# Nanobody design against an E2F/DP winged-helix domain

The target was an E2F/DP family winged-helix DNA-binding domain-containing protein from Pterygota.

Target sequence: MADNQQSRFEKSLGLLTIRFVSLLQKAKDGVLDLKIAADMLAVRQKRRIYDITNVLEGIGLIEKKSKNSIQWK

Starting nanobody, numbered sequentially rather than by an antibody scheme: QVQLVESGGGSVQAGGSLRLSCAASGRTDGIIYMAWFRQAPGKERENVAVILLIADRTYYAESVKGRFTISRDNAKNTVYLQMNSLKPEDTAVYYCAATFLLSLHYTRPERYSYWGQGTQVTVSS

All structures and binding effects described here were predicted by computation, not measured.

1. The first design carried Ile31Leu in the binder's CDR1, where the isoleucine only grazed target Ile18. The replacement was predicted to be tolerated, with no real gain, and the starting sequence remained the current lead. Leucine made the same marginal contact, so branching probably mattered little this far toward the edge of the interface.

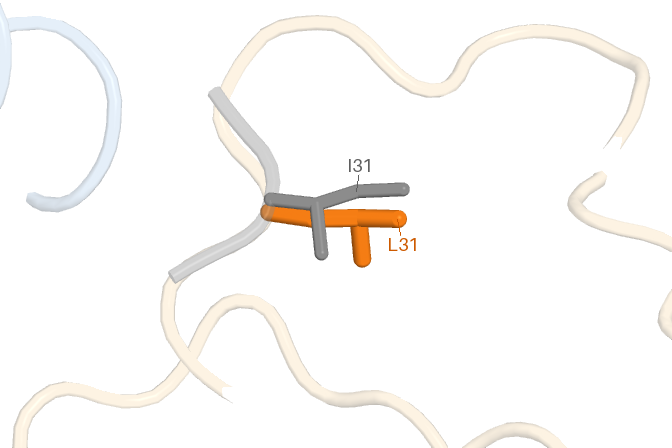
Ile31Leu, with no target residue near enough to draw; close-ups show the old side chain in gray, the new one in orange and target residues in blue. The close-ups each come from a single predicted structure, whose polar contacts are dashed; the discussion ignores those that don't recur across predictions.

2. Leu52Ile in CDR2 was combined with Leu101Arg and Tyr114Gln in CDR3. Leu52 had rested against target Leu61, while Leu101 brushed target Glu10 and Tyr114 brushed target Ser7 and Lys11. Predicted binding was stronger, and this design became the current lead. Ile52 lay lightly against target Ile59 and Leu61, neither Arg101 nor Gln114 held a steady contact, and binder Leu102 gained packing against target Thr17. The benefit may have come from a reseating of CDR3, but it could not be assigned to one replacement.

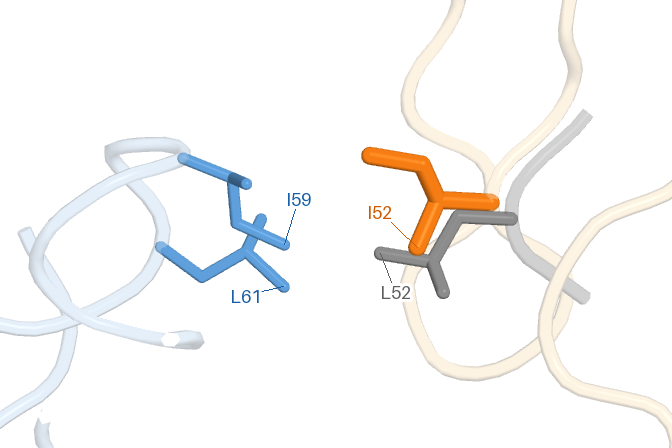
Leu52Ile beside target Ile59 and Leu61.

3. Leu102Ile altered a CDR3 side chain that sat against target Thr17, Ile52 and Val55. The design was a poorer predicted binder and was set aside. It could not be placed on the target with confidence. Since the two residues are similarly hydrophobic, shape was the likely cause: isoleucine branches next to the backbone and may not reach between the target helices as leucine does.

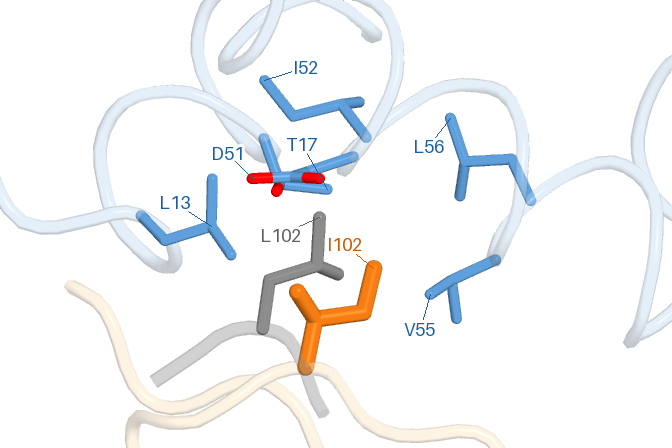
Leu102Ile among target Leu13, Thr17, Asp51, Ile52, Val55 and Leu56.

4. Ile52Leu was paired with Leu104Pro. Binder Ile52 had skimmed target Ile59 and Leu61, and Leu104 had lain across target Val55 and Gly58. Predicted affinity was far lower, so the current lead stood. No reliable binding mode emerged. Leucine at 52 had already been accommodated in the starting design, which cast suspicion on proline, a residue that restricts the backbone and could have distorted CDR3.

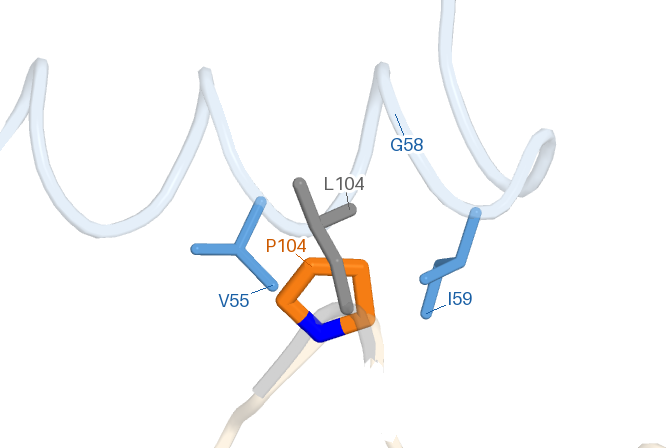
Leu104Pro near target Val55, Gly58 and Ile59.

5. Leu102Asp put a carboxylate in place of the leucine that met target Thr17, Ile52 and Val55. This was predicted to be severely damaging and was not kept. The complex had no dependable arrangement, plausibly because a short, charged side chain would lose its water in this largely nonpolar site without finding a partner.

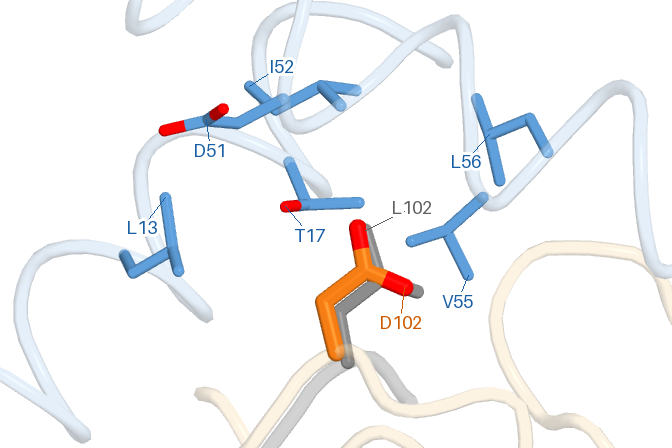
Leu102Asp, overlaid on the earlier design's pose, with target Leu13, Thr17, Ile52, Val55 and Leu56.

6. Ile52Thr changed the CDR2 residue in light contact with target Ile59 and Leu61. The design was expected to be a weaker binder, and isoleucine stayed. Threonine made no persistent contact with the target. It is branched like isoleucine but smaller and more polar, suggesting that even modest hydrophobic coverage of this patch was useful.

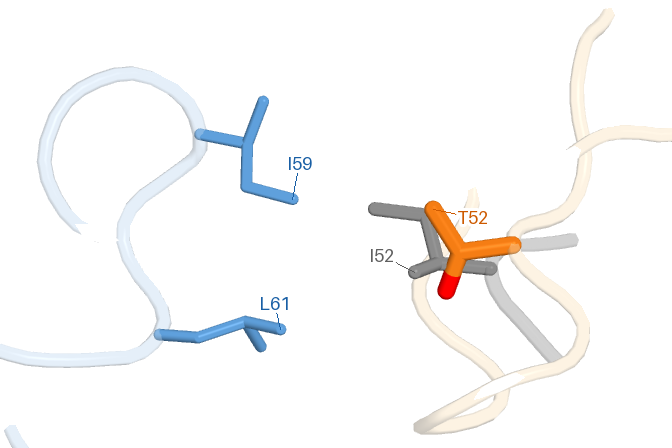
Ile52Thr beside target Ile59 and Leu61.

7. Ile31Arg, Thr99Leu and Leu104Ile were made together. Ile31 had just reached target Ile18, Thr99 had no regular target contact, and Leu104 covered target Val55 and Gly58. Predicted binding was much weaker, and none was retained. The binder's position became uncertain, leaving no contacts to explain the loss. A charge beside a nonpolar surface, extra bulk at the base of CDR3 or altered branching at 104 could each have contributed.

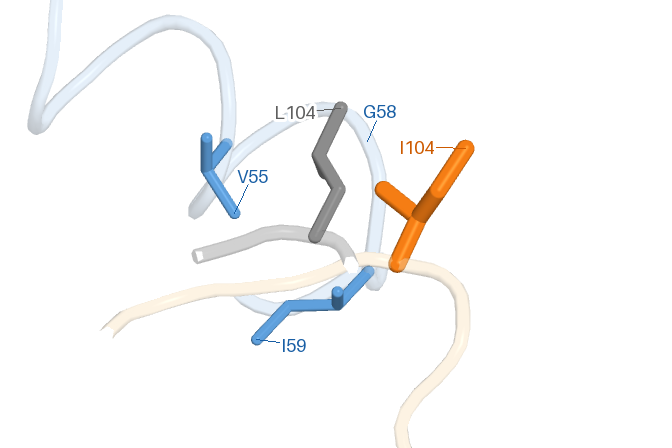
Leu104Ile near target Val55, Gly58 and Ile59.

8. In CDR1, Asp29Glu accompanied Gly30Ser. Asp29 had made glancing contact with target Lys11 and Leu15, and Gly30 with target Gly14, Leu15 and Ile18. The pair was predicted to be advantageous and entered the current lead. Glu29 now grazed target Ile18, and Ser30 target Leu15 and Ile18. Elsewhere, binder Arg57 gained a hydrogen bond to the backbone of target Lys73, while binder Ile32 lost its packing on target Thr17. With the new side chains so lightly engaged, a small shift of the whole binder seemed the likelier explanation.

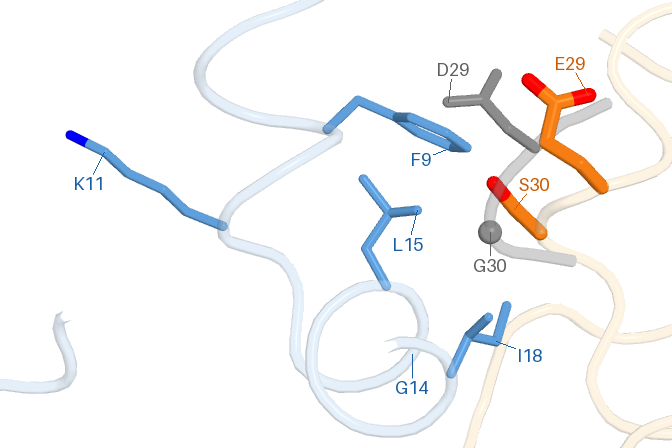
Asp29Glu and Gly30Ser with target Phe9, Lys11, Gly14, Leu15 and Ile18.

9. Leu104Glu was combined with Gln114Tyr, which restored the starting residue. Leu104 had packed against target Val55 and Gly58, whereas Gln114 had no stable contact. The result was a better predicted binder and took over as the current lead. Glu104 lay against target Val55 and Ile59, Tyr114 stayed clear of the target, and binder Ile52 lost contact with target Ile59. Glutamate's methylene groups may have preserved the packing while its charge faced solvent, although an indirect effect of Tyr114 was also possible.

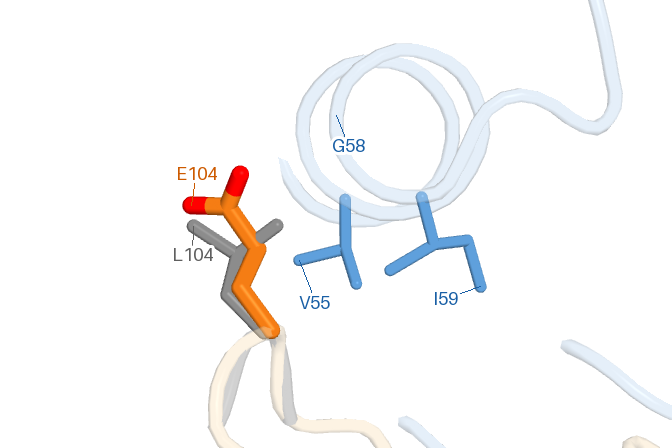
Leu104Glu with target Val55, Gly58 and Ile59, the old binder overlaid on the new pose.

10. Tyr33Gln and Glu104Ser replaced a CDR1 tyrosine that brushed target Ile59 and the glutamate lying on target Val55 and Ile59. Predicted affinity fell sharply, and both were discarded. No well-defined complex was obtained. Serine was probably too short to cover the same surface, and losing the aromatic ring at 33 may also have removed support for the binder's loops.

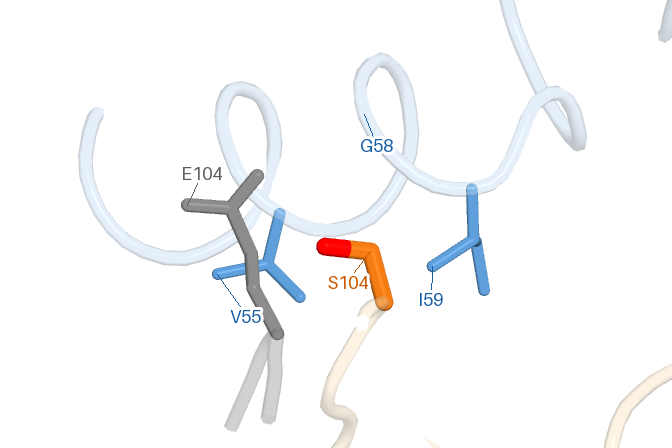
Glu104Ser near target Val55, Gly58 and Ile59.

11. Arg111Lys exchanged one basic residue for another in CDR3, where arginine had made only slight contact with target Glu10. Predicted affinity was higher, and lysine joined the current lead. Lys111 formed a salt bridge with that glutamate. As the charge was unchanged, the gain probably came from geometry, the compact amino group fitting where the broad guanidinium had not.

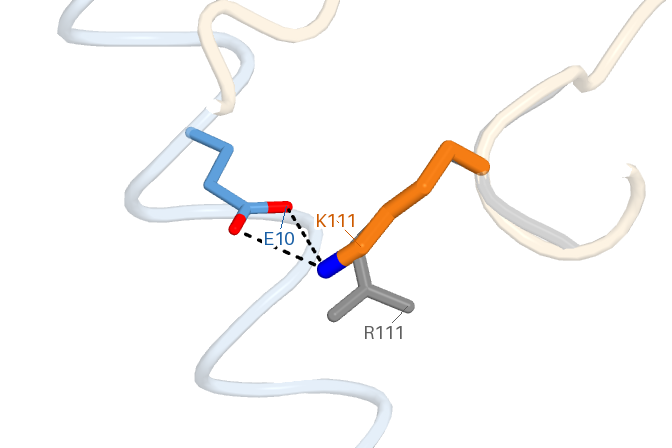
Arg111Lys beside target Glu10.

12. Arg101Gly removed a side chain that by now ran along target Ser7, Glu10 and Lys11 and formed its own salt bridge with Glu10. The replacement was predicted to be damaging, so arginine was kept. Glycine retained only faint contact with target Glu10 and Lys11. The loss of both packing and charge pairing was the likely cause, perhaps compounded by a more flexible loop.

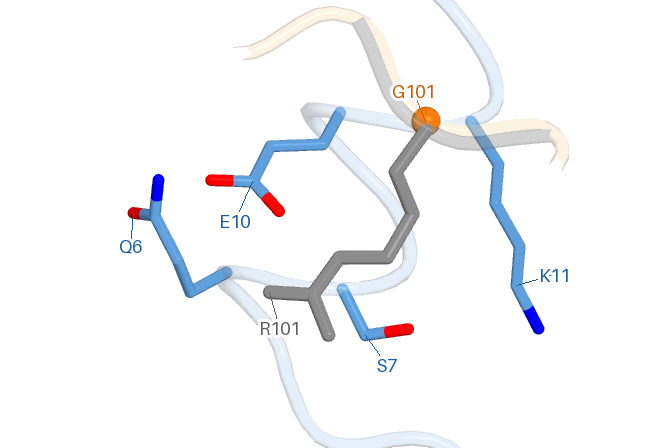
Arg101Gly with target Gln6, Ser7, Glu10 and Lys11.

13. Ile54Phe and Ala55Lys enlarged adjacent CDR2 residues. Ile54 had rested on target Val21, and Ala55 on target Leu61 and Trp72. This design was a far poorer predicted binder and went no further. Phe54 reached target Ile18, Val21, Leu56 and Leu61, and Lys55 kept alanine's partners. However, binder Ile52 left target Leu61, Arg101 left target Ser7, and Arg57 traded its backbone hydrogen bond from target Lys73 to Ile59. Binder Arg27 also approached the like charge of target Lys11. The added bulk appeared to displace the binder, outweighing the extra local packing.

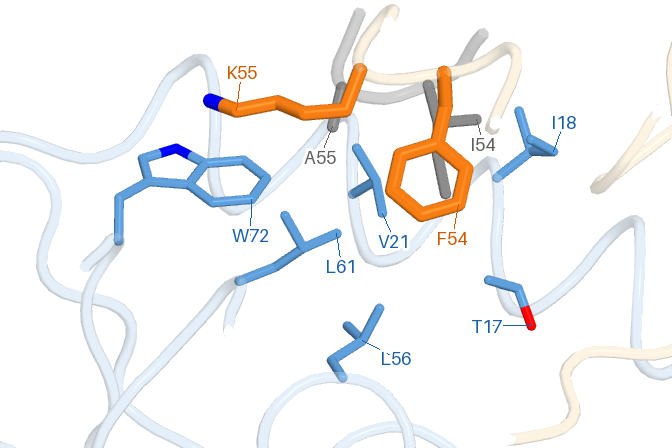
Ile54Phe and Ala55Lys among target Thr17, Ile18, Val21, Leu56, Leu61 and Trp72.

14. Glu104Asp and Lys111Arg each conserved charge. Glu104 had spanned target Val55, Gly58 and Ile59, and Lys111 had paired with target Glu10. Predicted binding was markedly weaker, and the current lead was unchanged. The design had no convincing placement. Returning to Arg111 presumably gave up the earlier gain, but that residue had been compatible with a defined complex. Aspartate was therefore suspect too, since its shorter chain would bring the charge closer to the nonpolar surface.

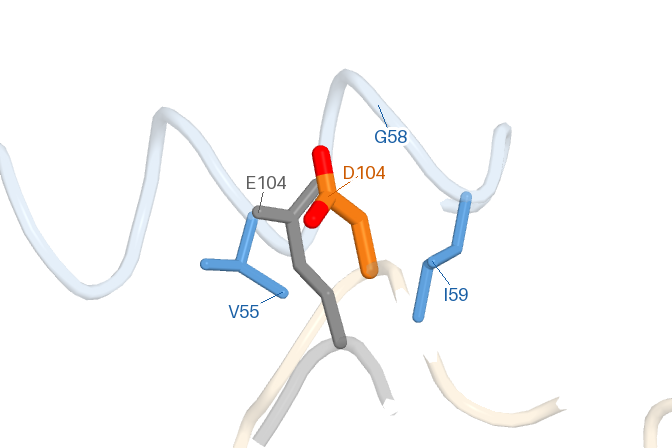
Glu104Asp near target Val55, Gly58 and Ile59.

15. The next design carried Ser30Arg, Leu102Ile and Ser103Pro. Ser30 had grazed target Leu15 and Ile18, and Ser103 target Glu10, Val55 and Ile59. Leu102 packed against target Leu13, Thr17 and Val55 and shared a backbone-to-backbone hydrogen bond with target Glu10. The combination was predicted to be highly damaging and was dropped. Its orientation on the target was unresolved. Ile102 had already been unfavorable alone, and a neighboring proline may have further strained the loop; the part played by Arg30 was unknown.

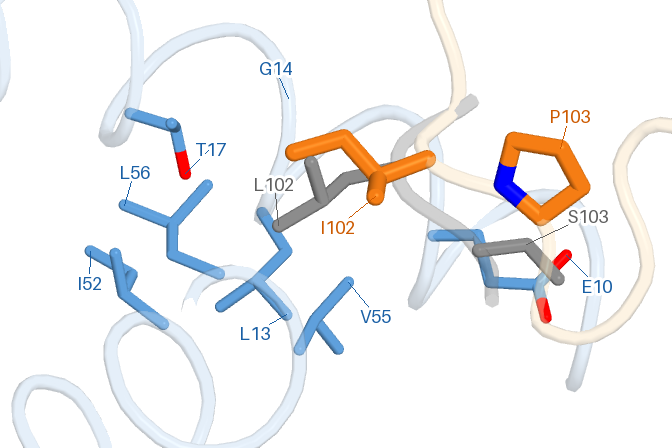
Leu102Ile and Ser103Pro, overlaid on the earlier design's pose, with target Glu10, Leu13, Thr17 and Val55.

16. Ile54Leu, Arg101Ser and Glu104Leu changed, respectively, the contact with target Val21, the packing and salt bridge around target Glu10, and the cover over target Val55, Gly58 and Ile59. The design was expected to be a much weaker binder and was not adopted. Leu54 added target Ile18, Ser101 touched Glu10 without a salt bridge, and Leu104 kept only Val55 and Gly58. Binder Ile52 regained target Ile59, and Arg57 bonded to the backbone of target Gly60. As with glycine at 101, losing the arginine probably contributed, though its share could not be separated.

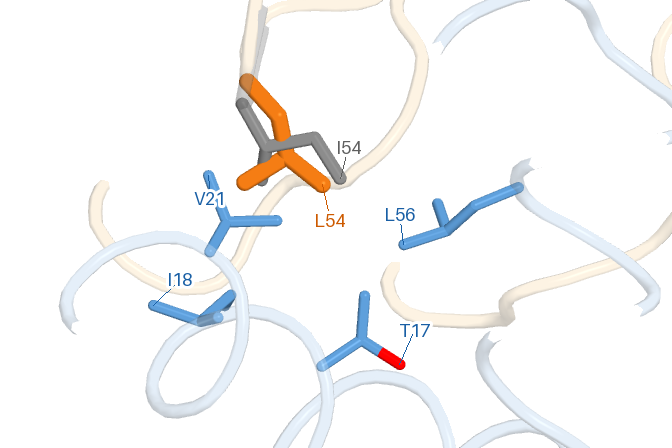
Ile54Leu with target Thr17, Ile18, Val21 and Leu56.

17. Ile52Pro, Arg57Met and Leu102Glu were introduced together. Binder Ile52 and Arg57 had both leaned on target Leu61, with Arg57 also bonding to the backbone of target Lys73, while Leu102 sat against target Leu13, Thr17 and Val55. Predicted affinity was greatly reduced, and the current lead was retained. No trustworthy complex resulted. Glu102 echoed the unfavorable aspartate at that position, but proline could also have disturbed CDR2, and methionine cannot supply arginine's side-chain hydrogen bond.

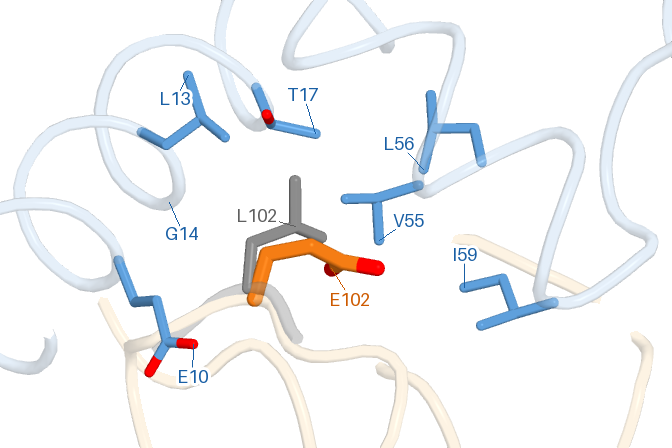
Leu102Glu, overlaid on the earlier design's pose, with target Glu10, Leu13, Thr17, Val55 and Leu56.

18. Ser30Gly, Arg101Tyr and Lys111Glu replaced the serine that skimmed target Leu15 and Ile18 and both salt-bridge partners of target Glu10. This was a far poorer predicted binder, and all three were rejected. Gly30 remained peripheral, Tyr101 merely packed against the target glutamate, and Glu111 made no lasting contact. Binder Ile52 and Arg57 also lost their respective contacts with target Leu61 and Lys73. Removing both positive charges and adding a negative one near target Glu10 most likely dominated.

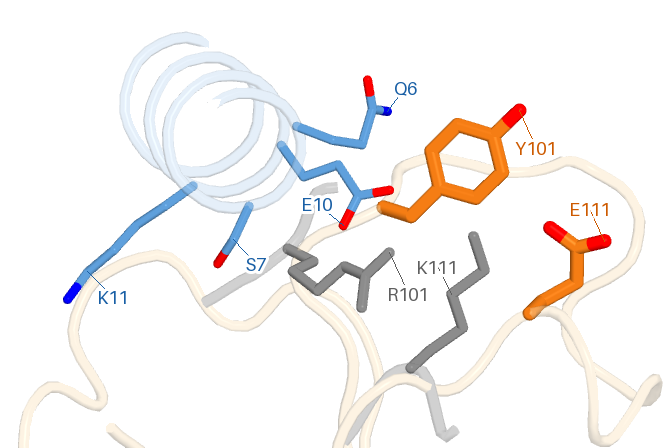
Arg101Tyr and Lys111Glu with target Gln6, Ser7, Glu10 and Lys11.

19. Leu102Met and Glu104Met altered the leucine against target Leu13, Thr17 and Val55 and the glutamate over target Val55, Gly58 and Ile59. Predicted binding was essentially unchanged, so the current lead stayed. Met102 preserved leucine's contacts, including the backbone hydrogen bond to target Glu10, and added target Leu56. Met104 kept target Val55 and Gly58, binder Ile52 picked up target Ile59, and the backbone of binder Ile54 bonded to target Gln25. Flexible methionine apparently adapted to both sites, suggesting that a charge at 104 was not essential, although opposing effects could have cancelled.

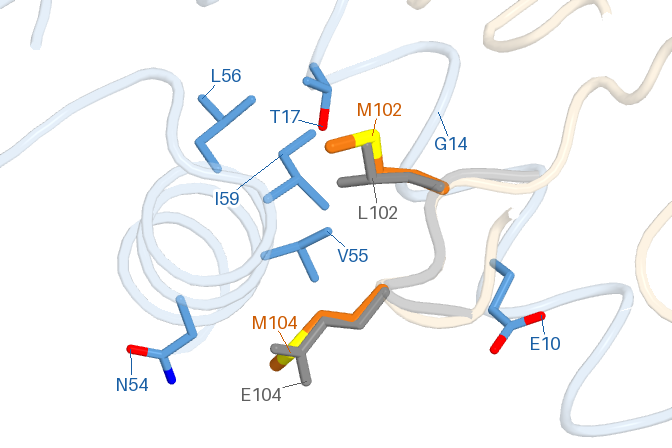
Leu102Met and Glu104Met with target Glu10, Thr17, Val55, Leu56 and Ile59.

The best design overall was design 11, which carried Asp29Glu, Gly30Ser, Leu52Ile, Leu101Arg, Leu104Glu and Arg111Lys. Its predicted binding was far stronger than that of the starting nanobody, and its interface was modelled with confidence.

Final sequence: QVQLVESGGGSVQAGGSLRLSCAASGRTESIIYMAWFRQAPGKERENVAVIILIADRTYYAESVKGRFTISRDNAKNTVYLQMNSLKPEDTAVYYCAATFRLSEHYTRPEKYSYWGQGTQVTVSS

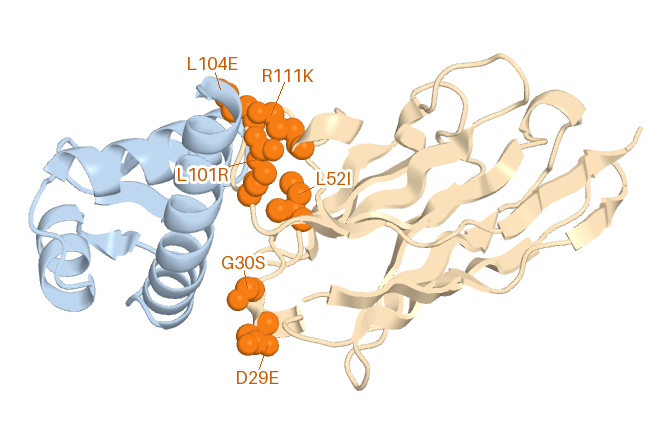
The final complex, with the target in pale blue, the binder in pale orange and side chains that differ from the start as orange spheres.

For this target, the predictions favored a hydrophobic anchor flanked by positive charge. Binder position 102 needed a nonpolar side chain unbranched at its base, leucine or possibly methionine, against target Leu13, Thr17 and Val55. Arg101 and Lys111 supplied the salt bridges to target Glu10. Position 104 appeared to suit a long side chain such as glutamate or methionine over target Val55 and Gly58, though it was never varied alone.

Around this core, the favored design placed binder Ile52, Ala55 and Arg57 against target Leu61, with Arg57 also bonding to the target Lys73 backbone. Binder Ile54 covered target Val21, Ile32 met target Gly14 and Ile18, and Tyr106 rested on target Ile59. The predictions argued against isoleucine or an acid at binder position 102, threonine at 52, and loss of positive charge near target Glu10. Less certainly, because these came in combinations, they also disfavored short side chains at 104, added bulk at 54 and 55, and proline in the contacting loops.